The target is a CHRD domain-containing protein from Bacteroidota.

Target sequence: MKLFQTTARFLVAATLLLSLGACDRDDDLFVRKEYSRVDVPLTGAQNFPPSPSSALGTMDIHYNTTTKLLSYTIRWSGLSGPVATAPIPGMSIHGMAPAGFPANPIQLFSLTGITRCATITNTSCGTYSGRLFVDGVLITEENLLNGVYYVSIRTAAFPLGELRAQIKF

Starting minibinder sequence: MSRLLRNPPFEGYKDWISTLLERMEEEIEYLKDSDDEDDKEDYEELLESYETFLEQAEAAEEHWEARQ

Predicted structure:
């Protein structure tokens, strides 16, 4: 009797088609489950006011729209001195401001998480990784994706900022 | 445009400058009276940064005024 086999094939095919038919939703290409950018440059020229520092940095950023977690890894070298520890931690996220404009900090970093460069005894060269929950209050998904939050690195020689980059995907 | 984008950026920045200035002055007073050797080094570094902060804060005001 072939009726049961025919029914089972249609049910399996319908289940697979439903799953495959939802692939546009499942892949979330239309919703965009994740955003990533690598090697975003941190420079002195991006500060307000622009800093004449010769220091350089890069930032890798990732945002997961399901978990609402922004993840970042910041690498820098050639700072004028150690990352400022006083009066407030010298690494922070600020918002909201577009490039070329200043904003208040919305998150201060824990500087004990800095990994120094192998041959450097202070934080003038290092790496920092962190995460930020996009809570819809201090930072919103709409504003994050519009690129109006930025990372700032302060030092004693540049107390208002030595390096800056917008968090922009 | 949202109200967040309409907040004057320099008003928020002046608030940040004032907060940082106050914190620097408080920390300088604390370190000035400390007997800790590590605090003496931090004190001198913070004083130098404070002088630079005042210069950069003035430059930021001038930079903002020029963009009006």
């Amino acid at each position: 009797m072939k009726l049961f086999q025919t029914t089972a094939r249609f049910l399996v095919a319908a289940t697979l088609l439903l799953s495959l038919g939802a692939c546009d939703r499942d892949d979330d290409l239309f919703v965009r489950k994740e955003y990533s950018r690598v090697d975003v440059p941190l420079t002195g020229a991006q500060n307000f006011p622009p800093s004449p520092s010769s220091a350089l940095g890069t930032m890798d950023i990732h945002y997961n729209t399901t978990t609402k977690l922004l993840s970042y890894t910041i690498r820098w070298s050639g700072l004028s001195g150690p990352v400022a520890t006083a009066p407030i931690p010298g690494m922070s996220i600020h918002g909201m401001a577009p490039a070329g404009f200043p904003a208040n900090p919305i998150q201060l970093f824990s500087l004990t998480g800095i990994t120094r460069c192998a041959t450097i005894t202070n934080t003038s060269c290092g790496t920092y990784s962190g995460r930020l929950f996009v809570d819809g209050v201090l930072i919103t998904e709409e504003n994050l994706l519009n690129g109006v939050y930025y990372v700032s690195i302060r030092t004693a020689a540049f107390p208002l900022g030595e390096l800056r980059a917008q968090i922009k995907f | 445009m949202s109200r967040l984008l309409r907040n004057p950026p320099f008003e928020g920045y002046k608030d940040w400058i004032s907060t940082l200035l106050e914190r620097m002055e408080e920390e300088i007073e604390y370190l000035k009276d400390s007997d800790d050797e590590d605090d003496k080094e931090d004190y001198e570094e913070l004083l130098e940064s404070y002088e630079t902060f005042l210069e950069q804060a003035e430059a930021a005001e001038e930079h903002w005024e020029a963009r009006q």

Every structure and binding outcome here is computed, not measured.

Step 1 makes Q56L in the starting design, the first reference. Binder Q56, in helix 2, hydrogen-bonds to the backbone of target A157 and lies against P159 and L160. After Q56L, the binder is predicted to bind far more loosely. No reliable complex emerges; leucine's inability to form side-chain hydrogen bonds may be responsible.

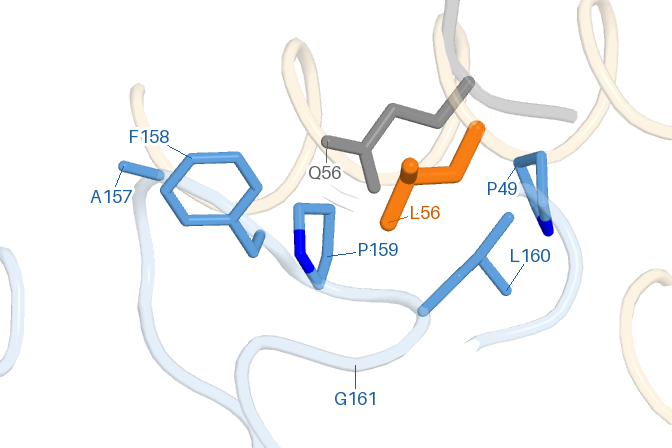
Q56L, overlaid on the reference pose near target A157, P159 and L160, with the old side chain gray, the new one orange and target residues blue. Only one of the repeated predictions is pictured each time, with dashes for its possible hydrogen bonds; the text goes by what most predictions agree on, which may be fewer bonds.

Step 2 is L4I/I17K/L20F. Loop residue L4 touches target M96; in helix 1, I17 meets target L160, and L20 meets target P87 and R154. In this variant, interaction is expected to be strongly disfavoured. Its pose is uncertain. A charge beside target L160 could be costly, but the mutations' effects cannot be separated.

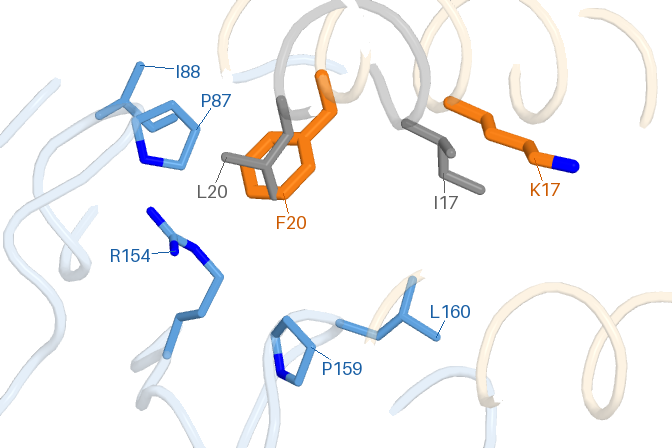
L20F and I17K with target P87, I88, R154 and L160.

Step 3 is I17P/M24D/L46Y. I17 and M24, in helix 1, touch target L160 and P87 respectively; L46, in helix 2, has no stable contact. Compared with the reference, the variant shows a large loss of predicted affinity and cannot be placed reliably. Proline may disrupt the helix, and aspartate may suit the nonpolar contact poorly.

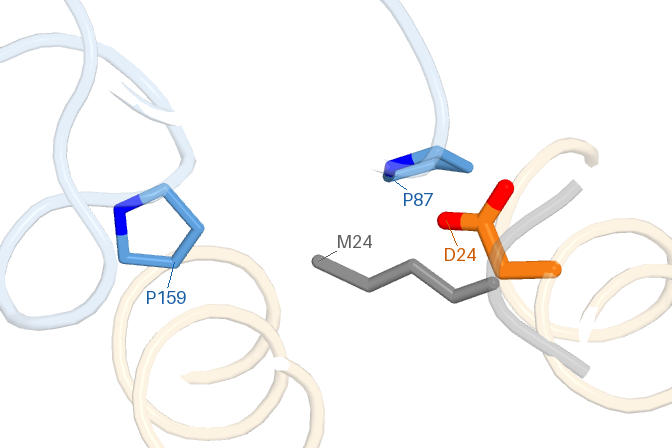
M24D, overlaid on the reference pose, with target P87 and P159.

Step 4, E45I, changes a helix 2 residue that only grazes target A156. Predicted binding improves, and this becomes the reference. I45 makes no lasting contact, although binder F10 gains one with target P102. The local contacts do not explain the gain.

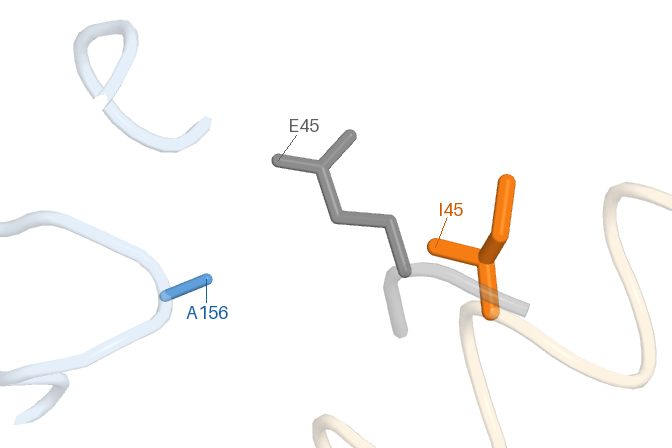
E45I beside target A156.

Step 5 is L20A/A60G/R67L. L20 rests on target P87 and I88. In helix 2, A60 touches target F48, while R67 lies against target G100 and F101 and hydrogen-bonds to the G100 backbone. The variant is a much weaker predicted hit than the reference, with no dependable pose. Reduced packing, a more flexible helix and a missing hydrogen bond could each contribute.

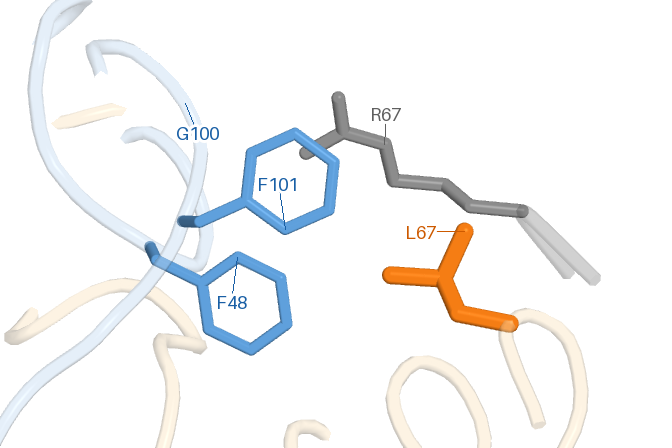
R67L, overlaid on the reference pose, with target F48, G100 and F101.

Step 6, I17V, shortens the side chain facing target L160. Applied to this binder, it is predicted to be highly detrimental. The complex is unresolved, suggesting that packing in this version of the binder depends on a single methyl group.

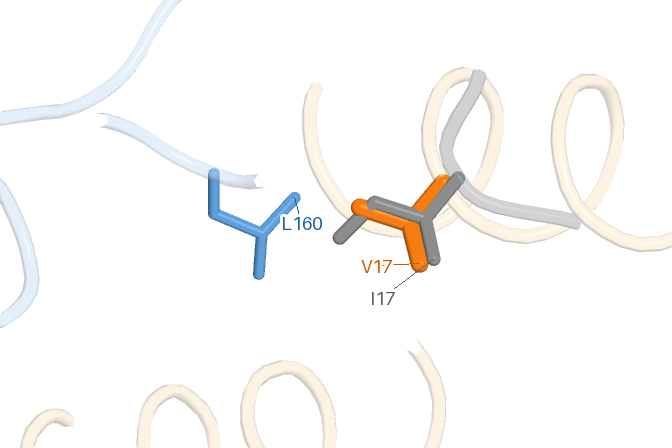
I17V beside target L160.

Step 7, M24W, replaces the methionine resting on target P87. After this mutation, the binder is expected to bind much more loosely. No trustworthy pose is found; the rigid double ring may be too bulky here.

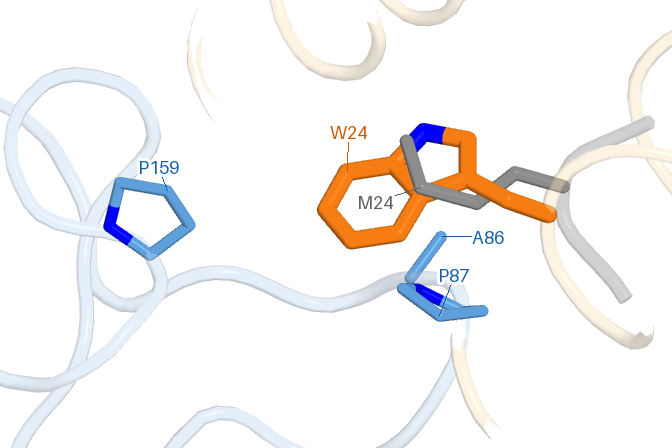
M24W with target A86, P87 and P159.

Step 8 tests L20A alone, opposite target P87 and I88. Modelled interaction is strongly disfavoured, and placement is uncertain. Alanine probably cannot reach these nonpolar partners. This mutation would suffice to explain step 5, though the other two there may also be harmful.

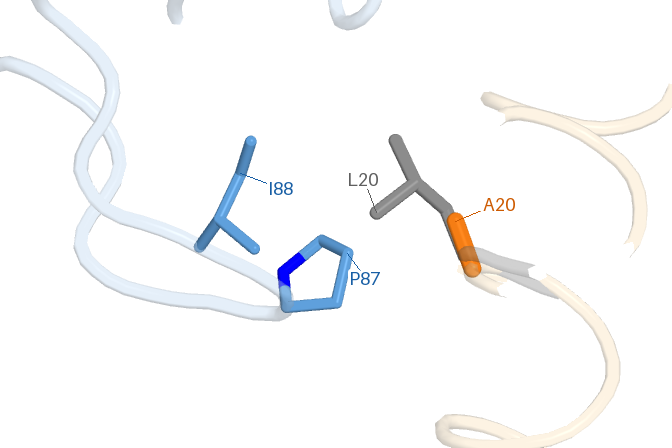
L20A, overlaid on the reference pose, with target P87 and I88.

Step 9, L4R, changes the loop leucine touching target M96. Relative to the reference, the binder loses predicted affinity. R4 finds no steady partner, binder P8 leaves target P98 and F101, and binder T52 leaves target A157. New contacts from binder R23 and S49 apparently do not make up for the lost nonpolar packing.

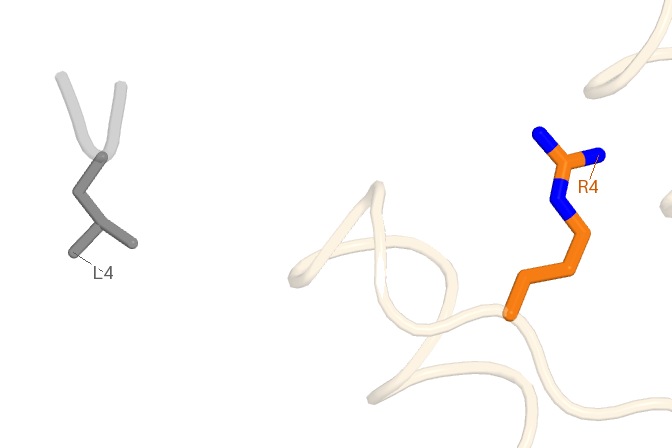
L4R, with the old binder overlaid on the new pose and no target residue near enough to draw.

Step 10 is L5F/Y13D/A60P. Loop residue L5 touches target V148, Y13 in helix 1 covers target P102 and A103, and A60 meets target F48. Computed binding suffers badly, leaving no credible pose. A charge replacing an aromatic ring and a proline within helix 2 are both plausible causes.

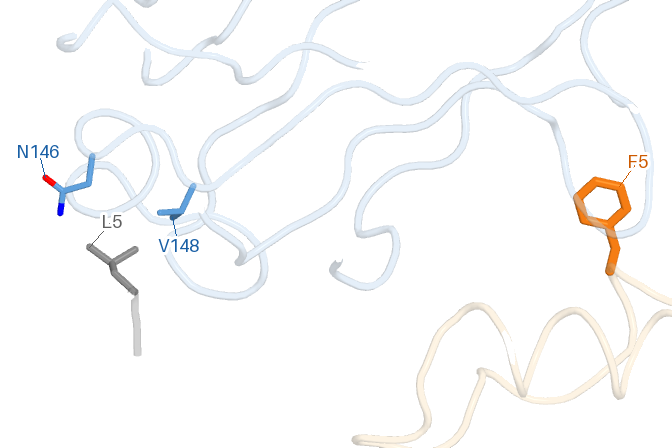
L5F, overlaid on the reference pose, with target N146 and V148.

Step 11, L5E, changes only the leucine on target V148. The variant is a comparable predicted hit, and the reference stays. E5 has no persistent contact. Elsewhere, binder R23 and S49 gain contacts while P8, F10 and T52 lose some. Packing against target V148 seems dispensable.

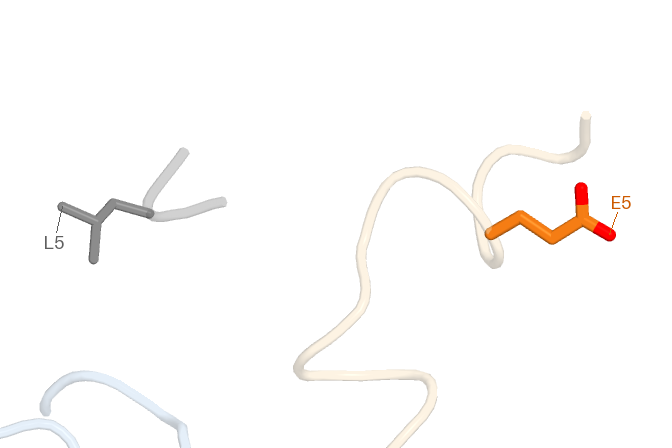
L5E, with the old binder overlaid on the new pose and no target residue within drawing range.

Step 12, Q56R, replaces the glutamine lying against target P159 and L160. It is predicted to be very detrimental to binding, and gives no reliable complex. Since the current reference lacks the hydrogen bond to target A157, glutamine's shape and neutral polarity may better explain its advantage over both leucine and arginine.

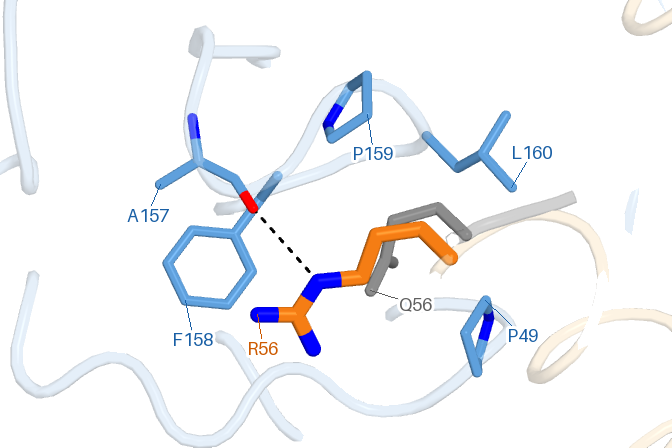
Q56R with target P49, A157, P159 and L160.

Step 13, M24F, returns to the methionine on target P87. After this mutation, the binder is predicted to bind tighter, and it becomes the reference. F24 bridges target P87 and P159. Binder R23 gains target P87 and I88, and binder L46 reaches target A86, while a few other contacts lapse. Aromatic rings pack well against proline, and a single ring apparently fits where tryptophan does not.

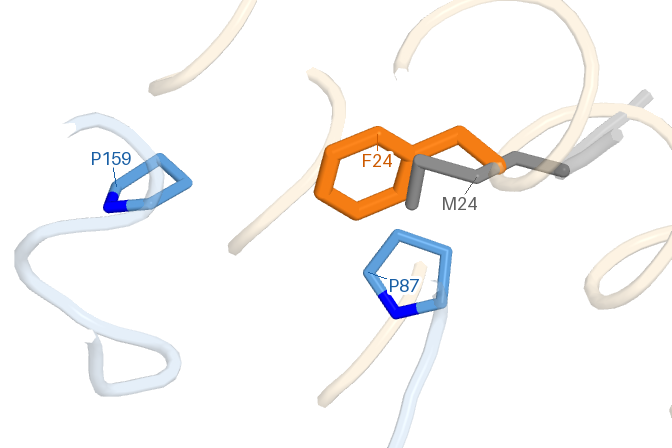
M24F with target P87 and P159.

Step 14, W16F, changes the helix 1 tryptophan set against target I88, H94 and P105. Interaction is expected to be disfavoured. F16 keeps those partners and adds target N104, but binder F10 and H63 lose target F48 and P49 respectively. The smaller ring may fill this site less well and shift the binder.

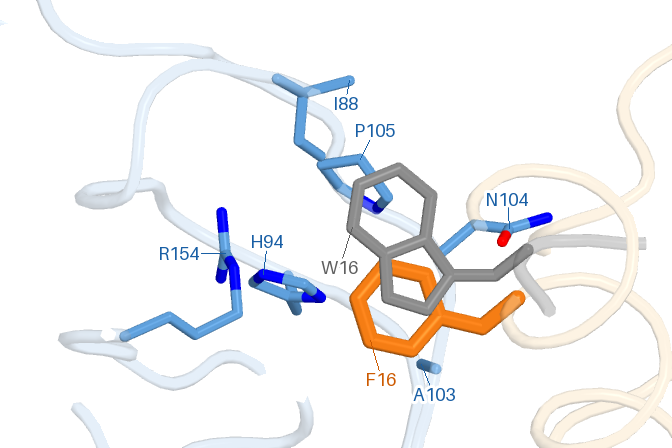
W16F with target I88, H94, N104 and P105.

Step 15 is P9S/Y13F/F53A. P9, early in helix 1, has no stable contact; Y13 touches target F48 and P102; F53, in helix 2, touches target P159 and L160. Compared with the reference, the variant gains predicted affinity, and all three mutations carry forward. S9 hydrogen-bonds to the backbone of target P102 and touches A103, F13 covers both of these, and A53 retains target P159. The new hydrogen bond may help, but no mutation is tested alone.

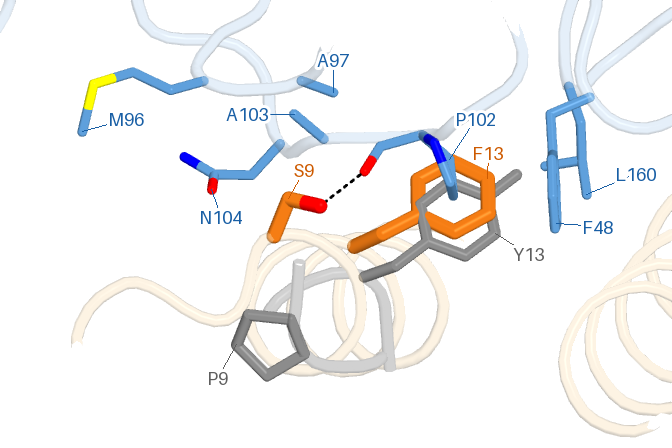
Y13F and P9S with target F48, P102 and A103.

Step 16 is E27K/I45M/R67E. E27, in helix 1, has no steady partner, I45 brushes target A156, and R67 hydrogen-bonds to the target G100 backbone while lying against F101. Predicted binding suffers. K27 skims target A86 and P87, M45 rests on target A156, E67 disengages, and binder S9 loses its hydrogen bond. Glutamate cannot replace arginine as a donor, a plausible cause that this step does not isolate.

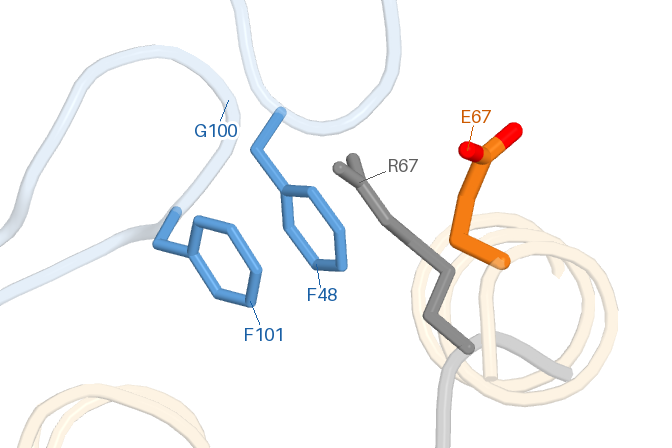
R67E with target F48, G100 and F101.

Step 17, W64F, changes the helix 2 tryptophan contacting target F48 and F101. The variant is modelled as a comparable hit, so the reference keeps W64. F64 touches only target F48, which may suffice while binder R67 covers target F101.

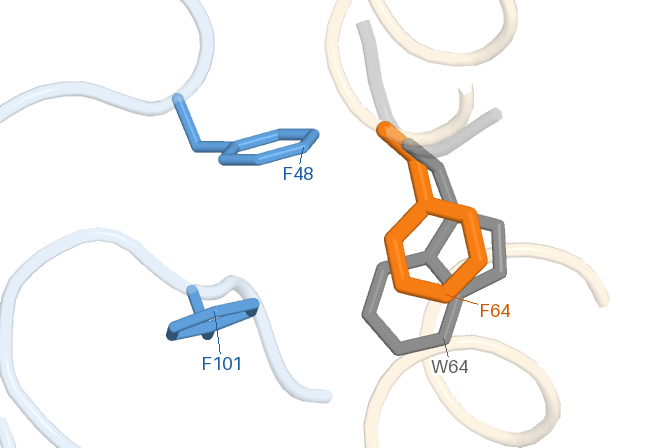
W64F with target F48 and F101.

Step 18 is F13Y/I17V/R23L, all in helix 1. F13 touches target P102 and A103, I17 touches target L160, and R23 lies along target P87 and I88, hydrogen-bonding to the P87 backbone. The combination is predicted to be neutral and is not kept. Y13 and V17 retain the same partners, L23 keeps only packing against target P87, and binder Q56 loses its contact with target P159 and a hydrogen bond to the L160 backbone. Valine is tolerated here, unlike in step 6, so its cost apparently depends on the surrounding sequence.

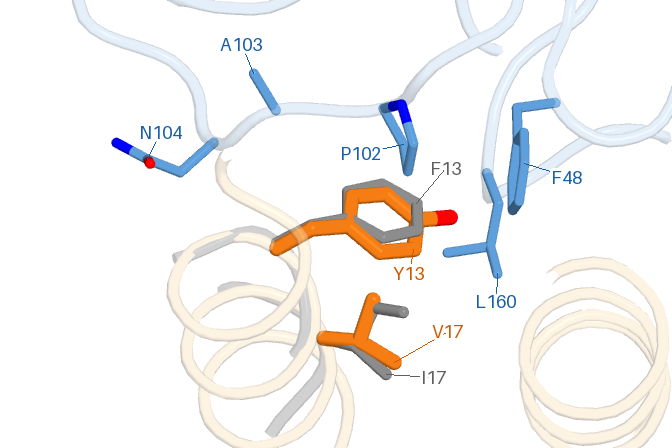
F13Y and I17V with target P102, A103 and L160.

The best design comes from step 15 and carries P9S/Y13F/M24F/E45I/F53A. Its predicted binding is far better than that of the start, and its interface is modelled with confidence.

Final sequence: MSRLLRNPSFEGFKDWISTLLERFEEEIEYLKDSDDEDDKEDYEILLESYETALEQAEAAEEHWEARQ

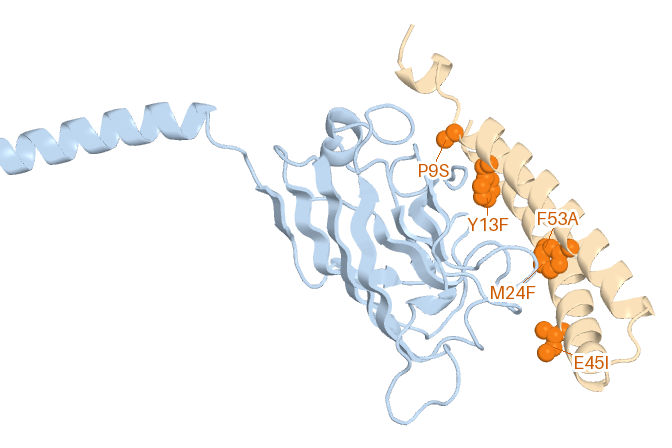
The final complex, with the target pale blue, the binder pale orange and side chains that differ from the start as orange spheres.

The predictions favour a binder that covers this target's proline-rich loops with closely fitting nonpolar side chains. On helix 1, that means tryptophan at 16 against target H94 and P105, leucine at 20 against target P87 and I88, and phenylalanine at 24 between target P87 and P159. An aromatic ring at 13 suits target P102 and A103, and isoleucine is the safer choice at 17, beside target L160. On helix 2, either tryptophan or phenylalanine serves at 64 against target F48, and alanine can suffice at 53. Isoleucine is preferred to glutamate at 45, for unclear reasons.

The favoured design also directs polar side chains at the target's backbone: binder S9, R23, S49, Q56 and R67 hydrogen-bond to target P102, P87, A156, L160 and G100 respectively. Of these, Q56 has the most direct support.

The predictions argue against leucine or arginine at 56, tryptophan at 24, alanine at 20, phenylalanine at 16 and arginine at 4. Less certainly, because the evidence comes from combined mutations, they discourage prolines within the helices, charges at 13, 17 or 24, and replacing R67.